User: The target is an acetyltransferase: MNIRLANKNDAAVLVAIYAPYVEKTAITFEYDVPSMEEFSGRIEKTLERYPYLVAEEEGVILGYAYASTYYGREAYNWAVELSVYVADENRGRGIGKQLYDKLEEILEQQGFVHFLACIALPNDASISFHKKRGYQQVAHFPKIGYKFGCWYDTVWLQKSLDKPARPIKLFKDMNVESEW

The starting binder is a nanobody, numbered sequentially: QVQLVESGGGLVQAGGSLRLSCAASGNINGINLKGWYRQTPGSQRELVATILSVGRREAGNTNYVDSVKGRFTISGDNAKNTVYLQMSSLKPEDTAVYYCNLLLARDRGPSIYRYWGQGTQVTVSS

Backbone model:
Amino acid sequence: MNIRLANKNDAAVLVAIYAPYVEKTAITFEYDVPSMEEFSGRIEKTLERYPYLVAEEEGVILGYAYASTYYGREAYNWAVELSVYVADENRGRGIGKQLYDKLEEILEQQGFVHFLACIALPNDASISFHKKRGYQQVAHFPKIGYKFGCWYDTVWLQKSLDKPARPIKLFKDMNVESEW
Amino acid sequence: QVQLVESGGGLVQAGGSLRLSCAASGNINGINLKGWYRQTPGSQRELVATILSVGRREAGNTNYVDSVKGRFTISGDNAKNTVYLQMSSLKPEDTAVYYCNLLLARDRGPSIYRYWGQGTQVTVSS
């Protein structure tokens, strides 16, 4: 299994992975599956500031992960939100782990200090996954999201590195070819 | 259980055309991505073309690898549970085993299952 950067040409497969989460779950609060063009634009925009990664095996995409802005004010510059979606839910493959290992490595090299995951309840698998990685629950928002005629809670899980604030390096300015 | 059977491969001269078919047995209703991959010996599979179906609200979204844009067309026939790859202006570089692929979301949860055909050889002679 290989972890690589996403590019805009991956959008069709990534939308296919994402669409069932949109249509059938509250794991994402998005209501409508984005078009391939919109998803492609999201990939390109994310890569300006953050890593967007795919896991693939012999040319076949298995899942993806990316980081995004937690909040826009400068005091939050060292916080970043992480997201992961996996095409195959079969246990024992470690797709989410390998994506997050690389994603966290890159984010730490960029200077980020606080890694955040927002999880709609119920989702014991995602909570367990993040807790095993050293994330801890730091917030619970009751009935904050509405989908499928129901209200959903979210929890926020946070992992903080023992590092000082350092200047943030935009992903586009990193030398991805040397380590990547 | 879903099975995919490809047909329509063969030998063709450069500049020629072929139509690949992939018939699916079993229920493929729901969110699905139908696709064609190709592979040459010693290389990993390359995604060639896809067609995405997302319920009633969105169907028929197609995507192509740059090297086949304008020459290949993917299409589906839901009544026959079949996806097609119309290949035109074939080049020797298109020589490969072509695999039908299906990503299928089941009715419950976000799980996706991936199915492969056994492959059909396309050979383009100069």

Advisor: Every structure and outcome here is a model's prediction, not an experimental finding.

User: The first mutant changes binder threonine 50 to isoleucine and serine 111 to phenylalanine. Is it a weaker or stronger partner?

Advisor: Thr50 in CDR2 only grazes target Ala12, and Ser111 in CDR3 has no steady partner. The mutant is predicted to be much weaker, so the starting design stays. Ile50 rests on target Ala12 and Phe111 on target Asp88 and Arg91, while binder Leu33 loses target Val13. The added bulk may shift the fit, though neither substitution can be singled out.

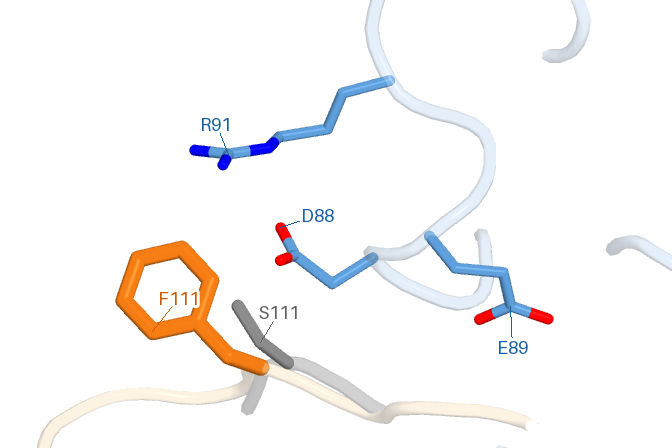
Serine 111 to phenylalanine, with the old side chain gray, the new one orange, and target Asp88, Glu89 and Arg91 blue. In every panel, a dashed line is a polar contact in that particular model; the text goes by what most predictions agree on, which may be fewer bonds.

User: Which way does binding move with arginine 106 to glutamate and aspartate 107 to glycine?

Advisor: Both CDR3 residues start out brushing target Lys24. Predicted binding moves upward, making this the best design so far. Glu106 still only brushes that lysine, but the Gly107 backbone hydrogen-bonds to it. Removing a positive charge near the lysine may help, as may a more flexible loop.

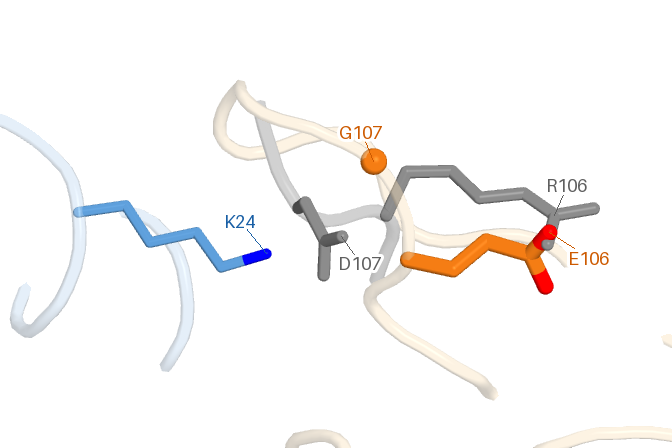
Arginine 106 to glutamate and aspartate 107 to glycine, beside target Lys24.

User: Building on that, is valine 54 to glycine worth it?

Advisor: Val54 in CDR2 sits against target Val33. Probably not, as binding is predicted to fall. Glycine makes no lasting contact, which suggests this small hydrophobic patch is worth covering.

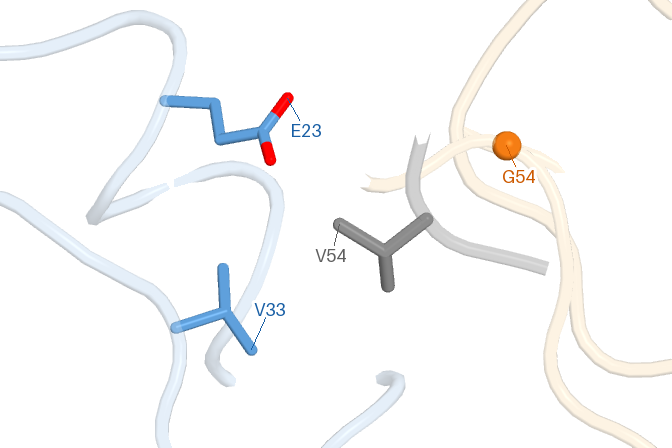
Valine 54 to glycine, near target Glu23 and Val33.

User: Does arginine 114 to glycine make a weaker or stronger partner?

Advisor: Arg114 in CDR3 lies against target Val60, hydrogen-bonds to the Ile61 backbone, and forms a salt bridge and a backbone hydrogen bond with Glu89. Weaker, the model suggests. Gly114 keeps only the backbone bond to Glu89, so the lost side-chain contacts are the likely cost.

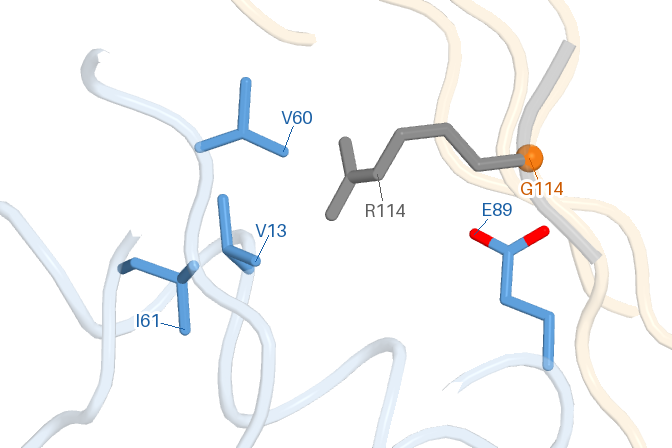
Arginine 114 to glycine, with target Val13, Val60, Ile61 and Glu89.

User: Where does binding go with threonine 50 to proline, leucine 52 to glycine and proline 110 to phenylalanine?

Advisor: Thr50 grazes target Ala12 and Met36, Leu52 covers target Ala16 and Met36, and Pro110 nestles against target Pro20, Tyr21 and Thr25. Predicted binding drops sharply. The model cannot place this mutant reliably, so its contacts are unknown. Proline may distort the CDR2 strand, glycine removes a hydrophobic side chain, and phenylalanine may be too large.

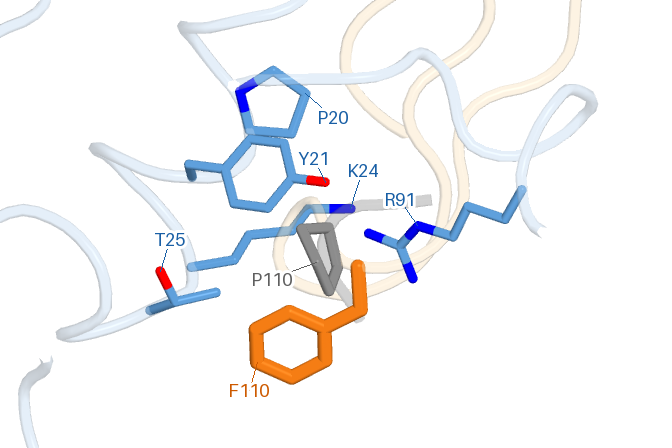
Proline 110 to phenylalanine, overlaid on the earlier design's pose, with target Pro20, Tyr21, Lys24, Thr25 and Arg91.

User: Is leucine 33 to phenylalanine worth making?

Advisor: Leu33 in CDR1 rests on Val13 and Ala16 of a target helix. Probably not; weaker binding is expected. Phe33 touches the same pair, but the hydrogen bond to target Lys24 moves from binder Gly107 to Ala105, and binder Pro110 loses target Pro20. The larger ring may nudge the binder out of its preferred seat.

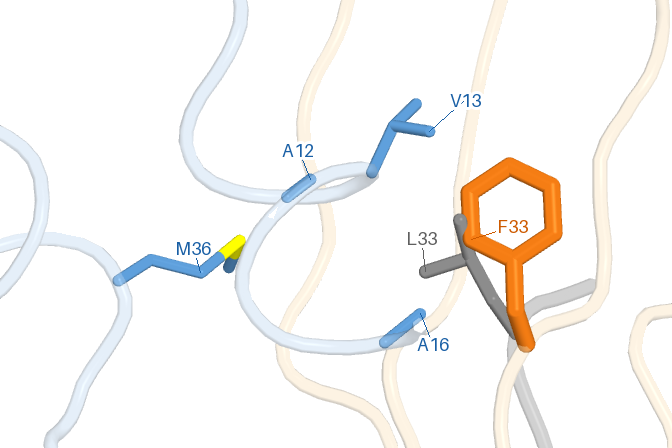
Leucine 33 to phenylalanine, with target Ala12, Val13, Ala16 and Met36.

User: Weaker or stronger with leucine 33 to glutamine, leucine 52 to arginine and serine 111 to arginine?

Advisor: The leucines together cover target Val13, Ala16 and Met36, and Ser111 now hydrogen-bonds to target Asp88. Much weaker, by prediction, and no dependable bound structure emerges. Putting polar and charged groups on a hydrophobic surface is a plausible cause, but the effects cannot be separated.

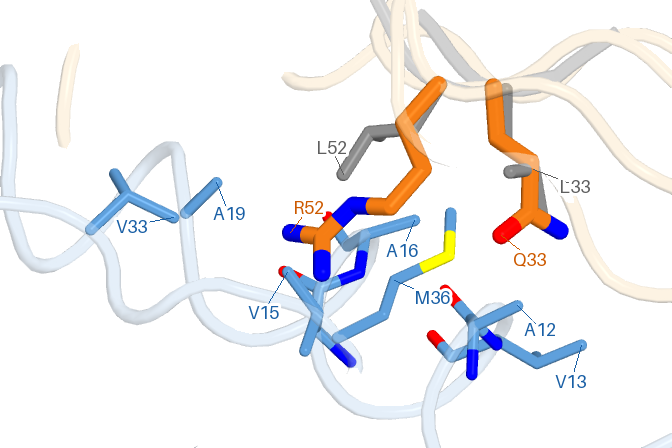
Leucine 52 to arginine and leucine 33 to glutamine, overlaid on the earlier pose, with target Ala12, Val13, Val15, Ala16 and Met36.

User: Which direction does threonine 50 to methionine take binding?

Advisor: Thr50 lightly touches target Ala12 and Met36. Downward, in the model. Met50 settles against Ala12, so the contacts alone don't explain the loss. As with the earlier isoleucine mutant, a larger hydrophobic residue may fit poorly here.

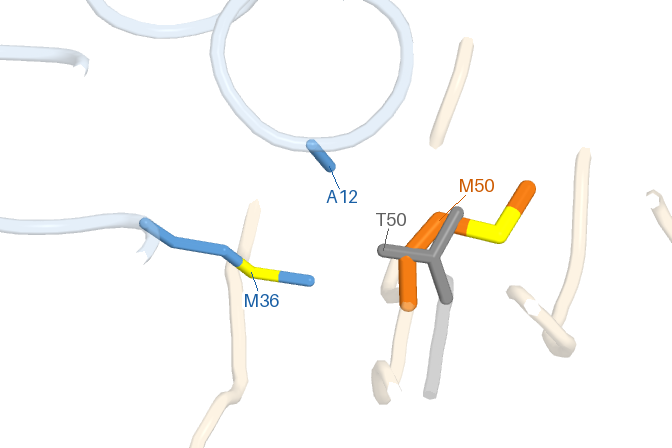
Threonine 50 to methionine, near target Ala12 and Met36.

User: I'm thinking about leucine 33 to glutamine, isoleucine 112 to tryptophan and arginine 114 to leucine. Worth it?

Advisor: Leu33 meets target Val13 and Ala16, Ile112 meets target Pro20 and Ala87, and Arg114 engages target Val60, Ile61 and Glu89. Probably not, since a large fall in binding is predicted. The complex is too uncertain to read contacts from. Polarity at 33, crowding at 112 and lost side-chain bonds at 114 could each contribute.

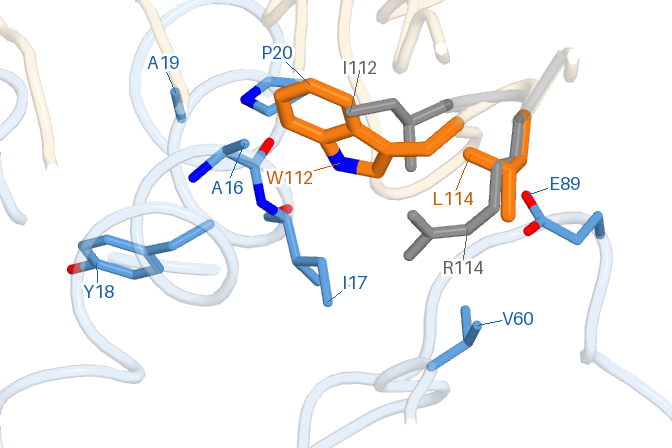
Isoleucine 112 to tryptophan and arginine 114 to leucine, overlaid on the earlier pose, with target Ala16 through Pro20, Val60 and Glu89.

User: Is the partner weaker or stronger with serine 111 to asparagine and tyrosine 113 to arginine?

Advisor: Both original residues hydrogen-bond to target Asp88. Apparently neither: predicted binding is about level, and the substitutions are not kept. Asn111 still touches Asp88 and Arg113 skims target Glu89, but both hydrogen bonds disappear. Those bonds may add little, or a positive charge near these acids may compensate.

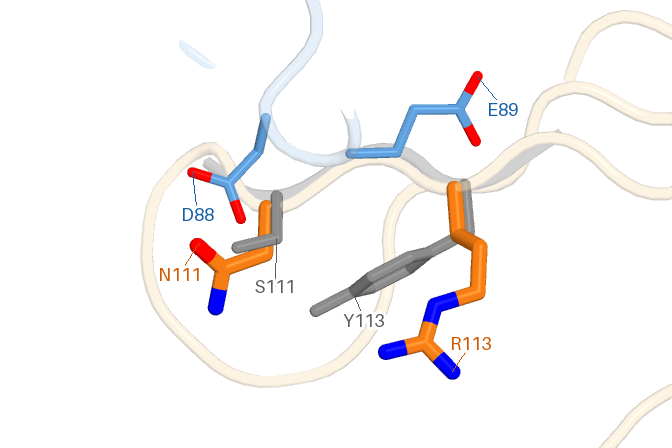
Serine 111 to asparagine and tyrosine 113 to arginine, beside target Asp88 and Glu89.

User: How does binding move with arginine 114 to tyrosine?

Advisor: Arg114 still contacts target Val60, the Ile61 backbone and Glu89. Upward, the model predicts, and this becomes the best design so far. Tyr114 gives up Glu89, keeps a hydrogen bond to the Ile61 backbone, and lies against both Val60 and Ile61. Taken with the glycine mutant, this suggests that packing and that hydrogen bond matter more than the salt bridge.

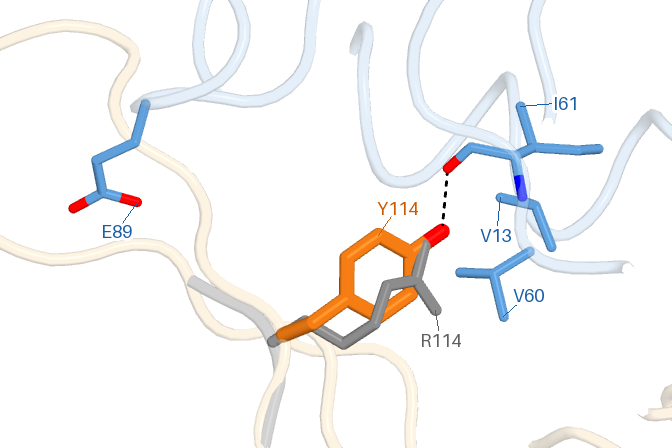
Arginine 114 to tyrosine, with target Val13, Val60, Ile61 and Glu89.

User: Would leucine 103 to isoleucine, proline 110 to lysine and tyrosine 113 to tryptophan be worthwhile?

Advisor: Leu103 touches target Ala16, Pro110 rests on target Tyr21 and Thr25, and Tyr113 now hydrogen-bonds to target Glu89. Probably not; computed binding is far weaker. No trustworthy placement results, so any explanation is tentative. Losing proline's rigidity might unsettle CDR3, as might the altered shapes at 103 and 113.

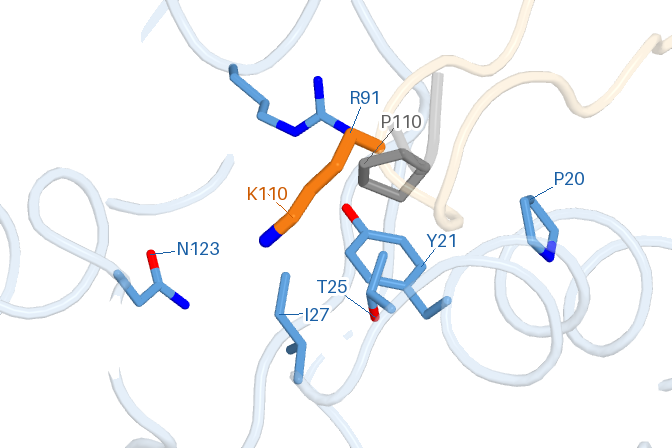
Proline 110 to lysine, overlaid on the earlier pose, with target Pro20, Tyr21, Thr25, Ile27, Arg91 and Asn123.

User: Take leucine 104 to asparagine, glycine 107 to aspartate and isoleucine 112 to threonine. Weaker or stronger?

Advisor: Leu104 has no steady partner, Gly107 bonds through its backbone to target Lys24, and Ile112 touches target Ala16, Pro20 and Ala87. Stronger, by prediction, so all three enter the best design so far. Thr112 keeps Pro20 and gains a backbone-to-backbone hydrogen bond with target Asp88. Asn104 stays out of contact, and the restored Asp107 only brushes Lys24, which now bonds to the binder's Glu106 backbone. Binder Leu52 also gains target Val15. The loop may sit better, though no single substitution can take the credit.

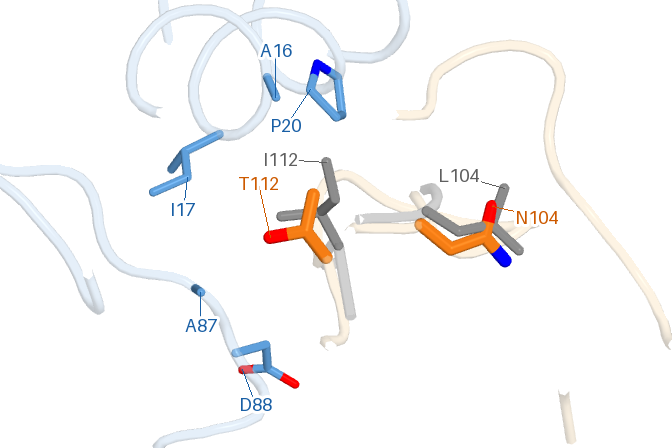
Isoleucine 112 to threonine and leucine 104 to asparagine, with target Ala16, Ile17, Pro20, Ala87 and Asp88.

User: Which way does asparagine 29 to serine send binding?

Advisor: Asn29 in CDR1 just reaches target Lys24. Predicted binding goes down. Ser29 has no stable contact, binder Ile31 loses target Pro20, and binder Asn63 trades target Ala12 for Met36. Asparagine may matter indirectly, by shaping CDR1.

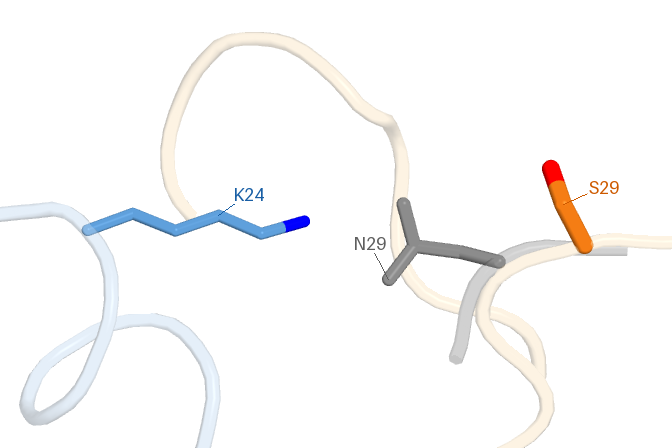
Asparagine 29 to serine, near target Lys24.

User: Is glutamate 106 to glycine worth a try?

Advisor: The Glu106 backbone hydrogen-bonds to target Lys24. Probably not, as binding is expected to weaken. That bond goes and binder Ile31 loses target Pro20 and Glu23, although binder Asn32 gains a hydrogen bond to target Ala16. Glutamate's side chain may help position the loop.

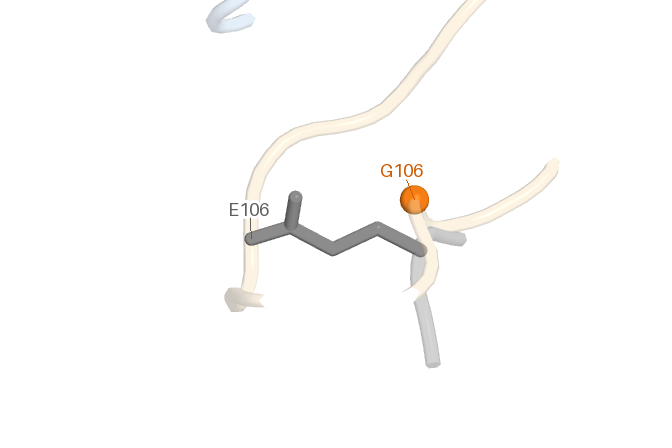
Glutamate 106 to glycine, with no target residue close enough to draw.

User: And glutamate 106 to tyrosine, weaker or stronger?

Advisor: The starting contact is the same backbone bond to target Lys24. Much weaker, the model indicates. Tyr106 lies across target Pro20, Glu23 and Lys24 and hydrogen-bonds to Glu23, but binder Ile31 and Pro110 both lose Pro20. The ring seems to displace established contacts, and like glycine it removes a negative charge near the lysine.

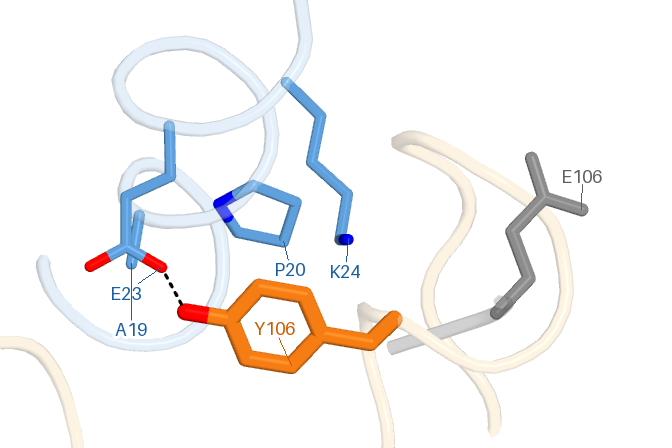
Glutamate 106 to tyrosine, with target Ala19, Pro20, Glu23 and Lys24.

User: Where does binding head with alanine 105 to leucine, glutamate 106 to glycine and tyrosine 114 to histidine?

Advisor: Ala105 sits on target Pro20, Glu106 bonds to target Lys24, and Tyr114 holds target Val60 and Ile61. Steeply downward, by prediction, with no reliable bound arrangement. Gly106 is already unfavorable alone; leucine may also crowd Pro20, and histidine may fall short of the Ile61 backbone.

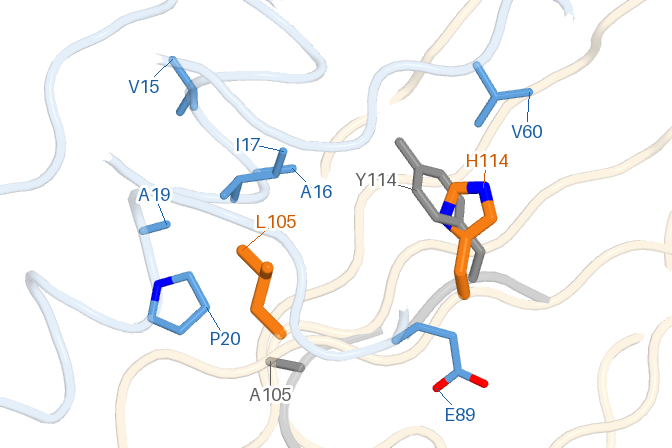
Tyrosine 114 to histidine and alanine 105 to leucine, overlaid on the earlier pose, with target Ala16, Ala19, Pro20, Val60 and Glu89.

User: Which design is best overall?

Advisor: The one with leucine 104 to asparagine, arginine 106 to glutamate, isoleucine 112 to threonine and arginine 114 to tyrosine, with position 107 back at aspartate. Its interface is confidently modelled, and it is predicted to bind far better than the start.

Its sequence is: QVQLVESGGGLVQAGGSLRLSCAASGNINGINLKGWYRQTPGSQRELVATILSVGRREAGNTNYVDSVKGRFTISGDNAKNTVYLQMSSLKPEDTAVYYCNLLNAEDRGPSTYYYWGQGTQVTVSS

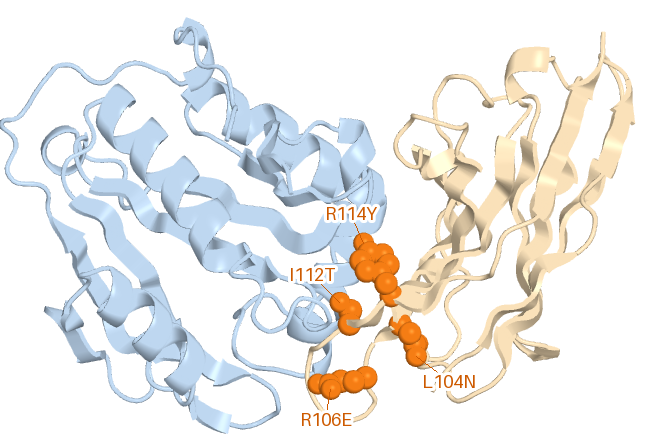
The final complex, with the target pale blue, the binder pale orange, and side chains that differ from the start as orange spheres.

User: What does this target want from a binder?

Advisor: The predictions favor modest aliphatic side chains over the target's Val13, Val15, Ala16, Ala19, Pro20, Val33 and Met36, supplied by binder Ile31, Leu33, Leu52 and Val54. Around target Pro20 they favor the compact set of binder Ala105, Pro110 and Thr112, with backbone hydrogen bonds from binder Glu106 to target Lys24 and from Thr112 to target Asp88. At binder position 114 they prefer tyrosine, which both covers the target's Val60 and Ile61 strand and hydrogen-bonds to it, while framework Gln44, Arg45 and Trp116 engage target Glu58 through Val60.

They disfavor extra bulk at binder positions 33, 50 and 106, glycine at 54, 106 or 114, and serine at 29. Polar replacements for Leu33 or Leu52 and the loss of Pro110 also look unfavorable, though these appear only in combined mutants. Throughout, a new contact is best judged alongside the existing ones it may disturb.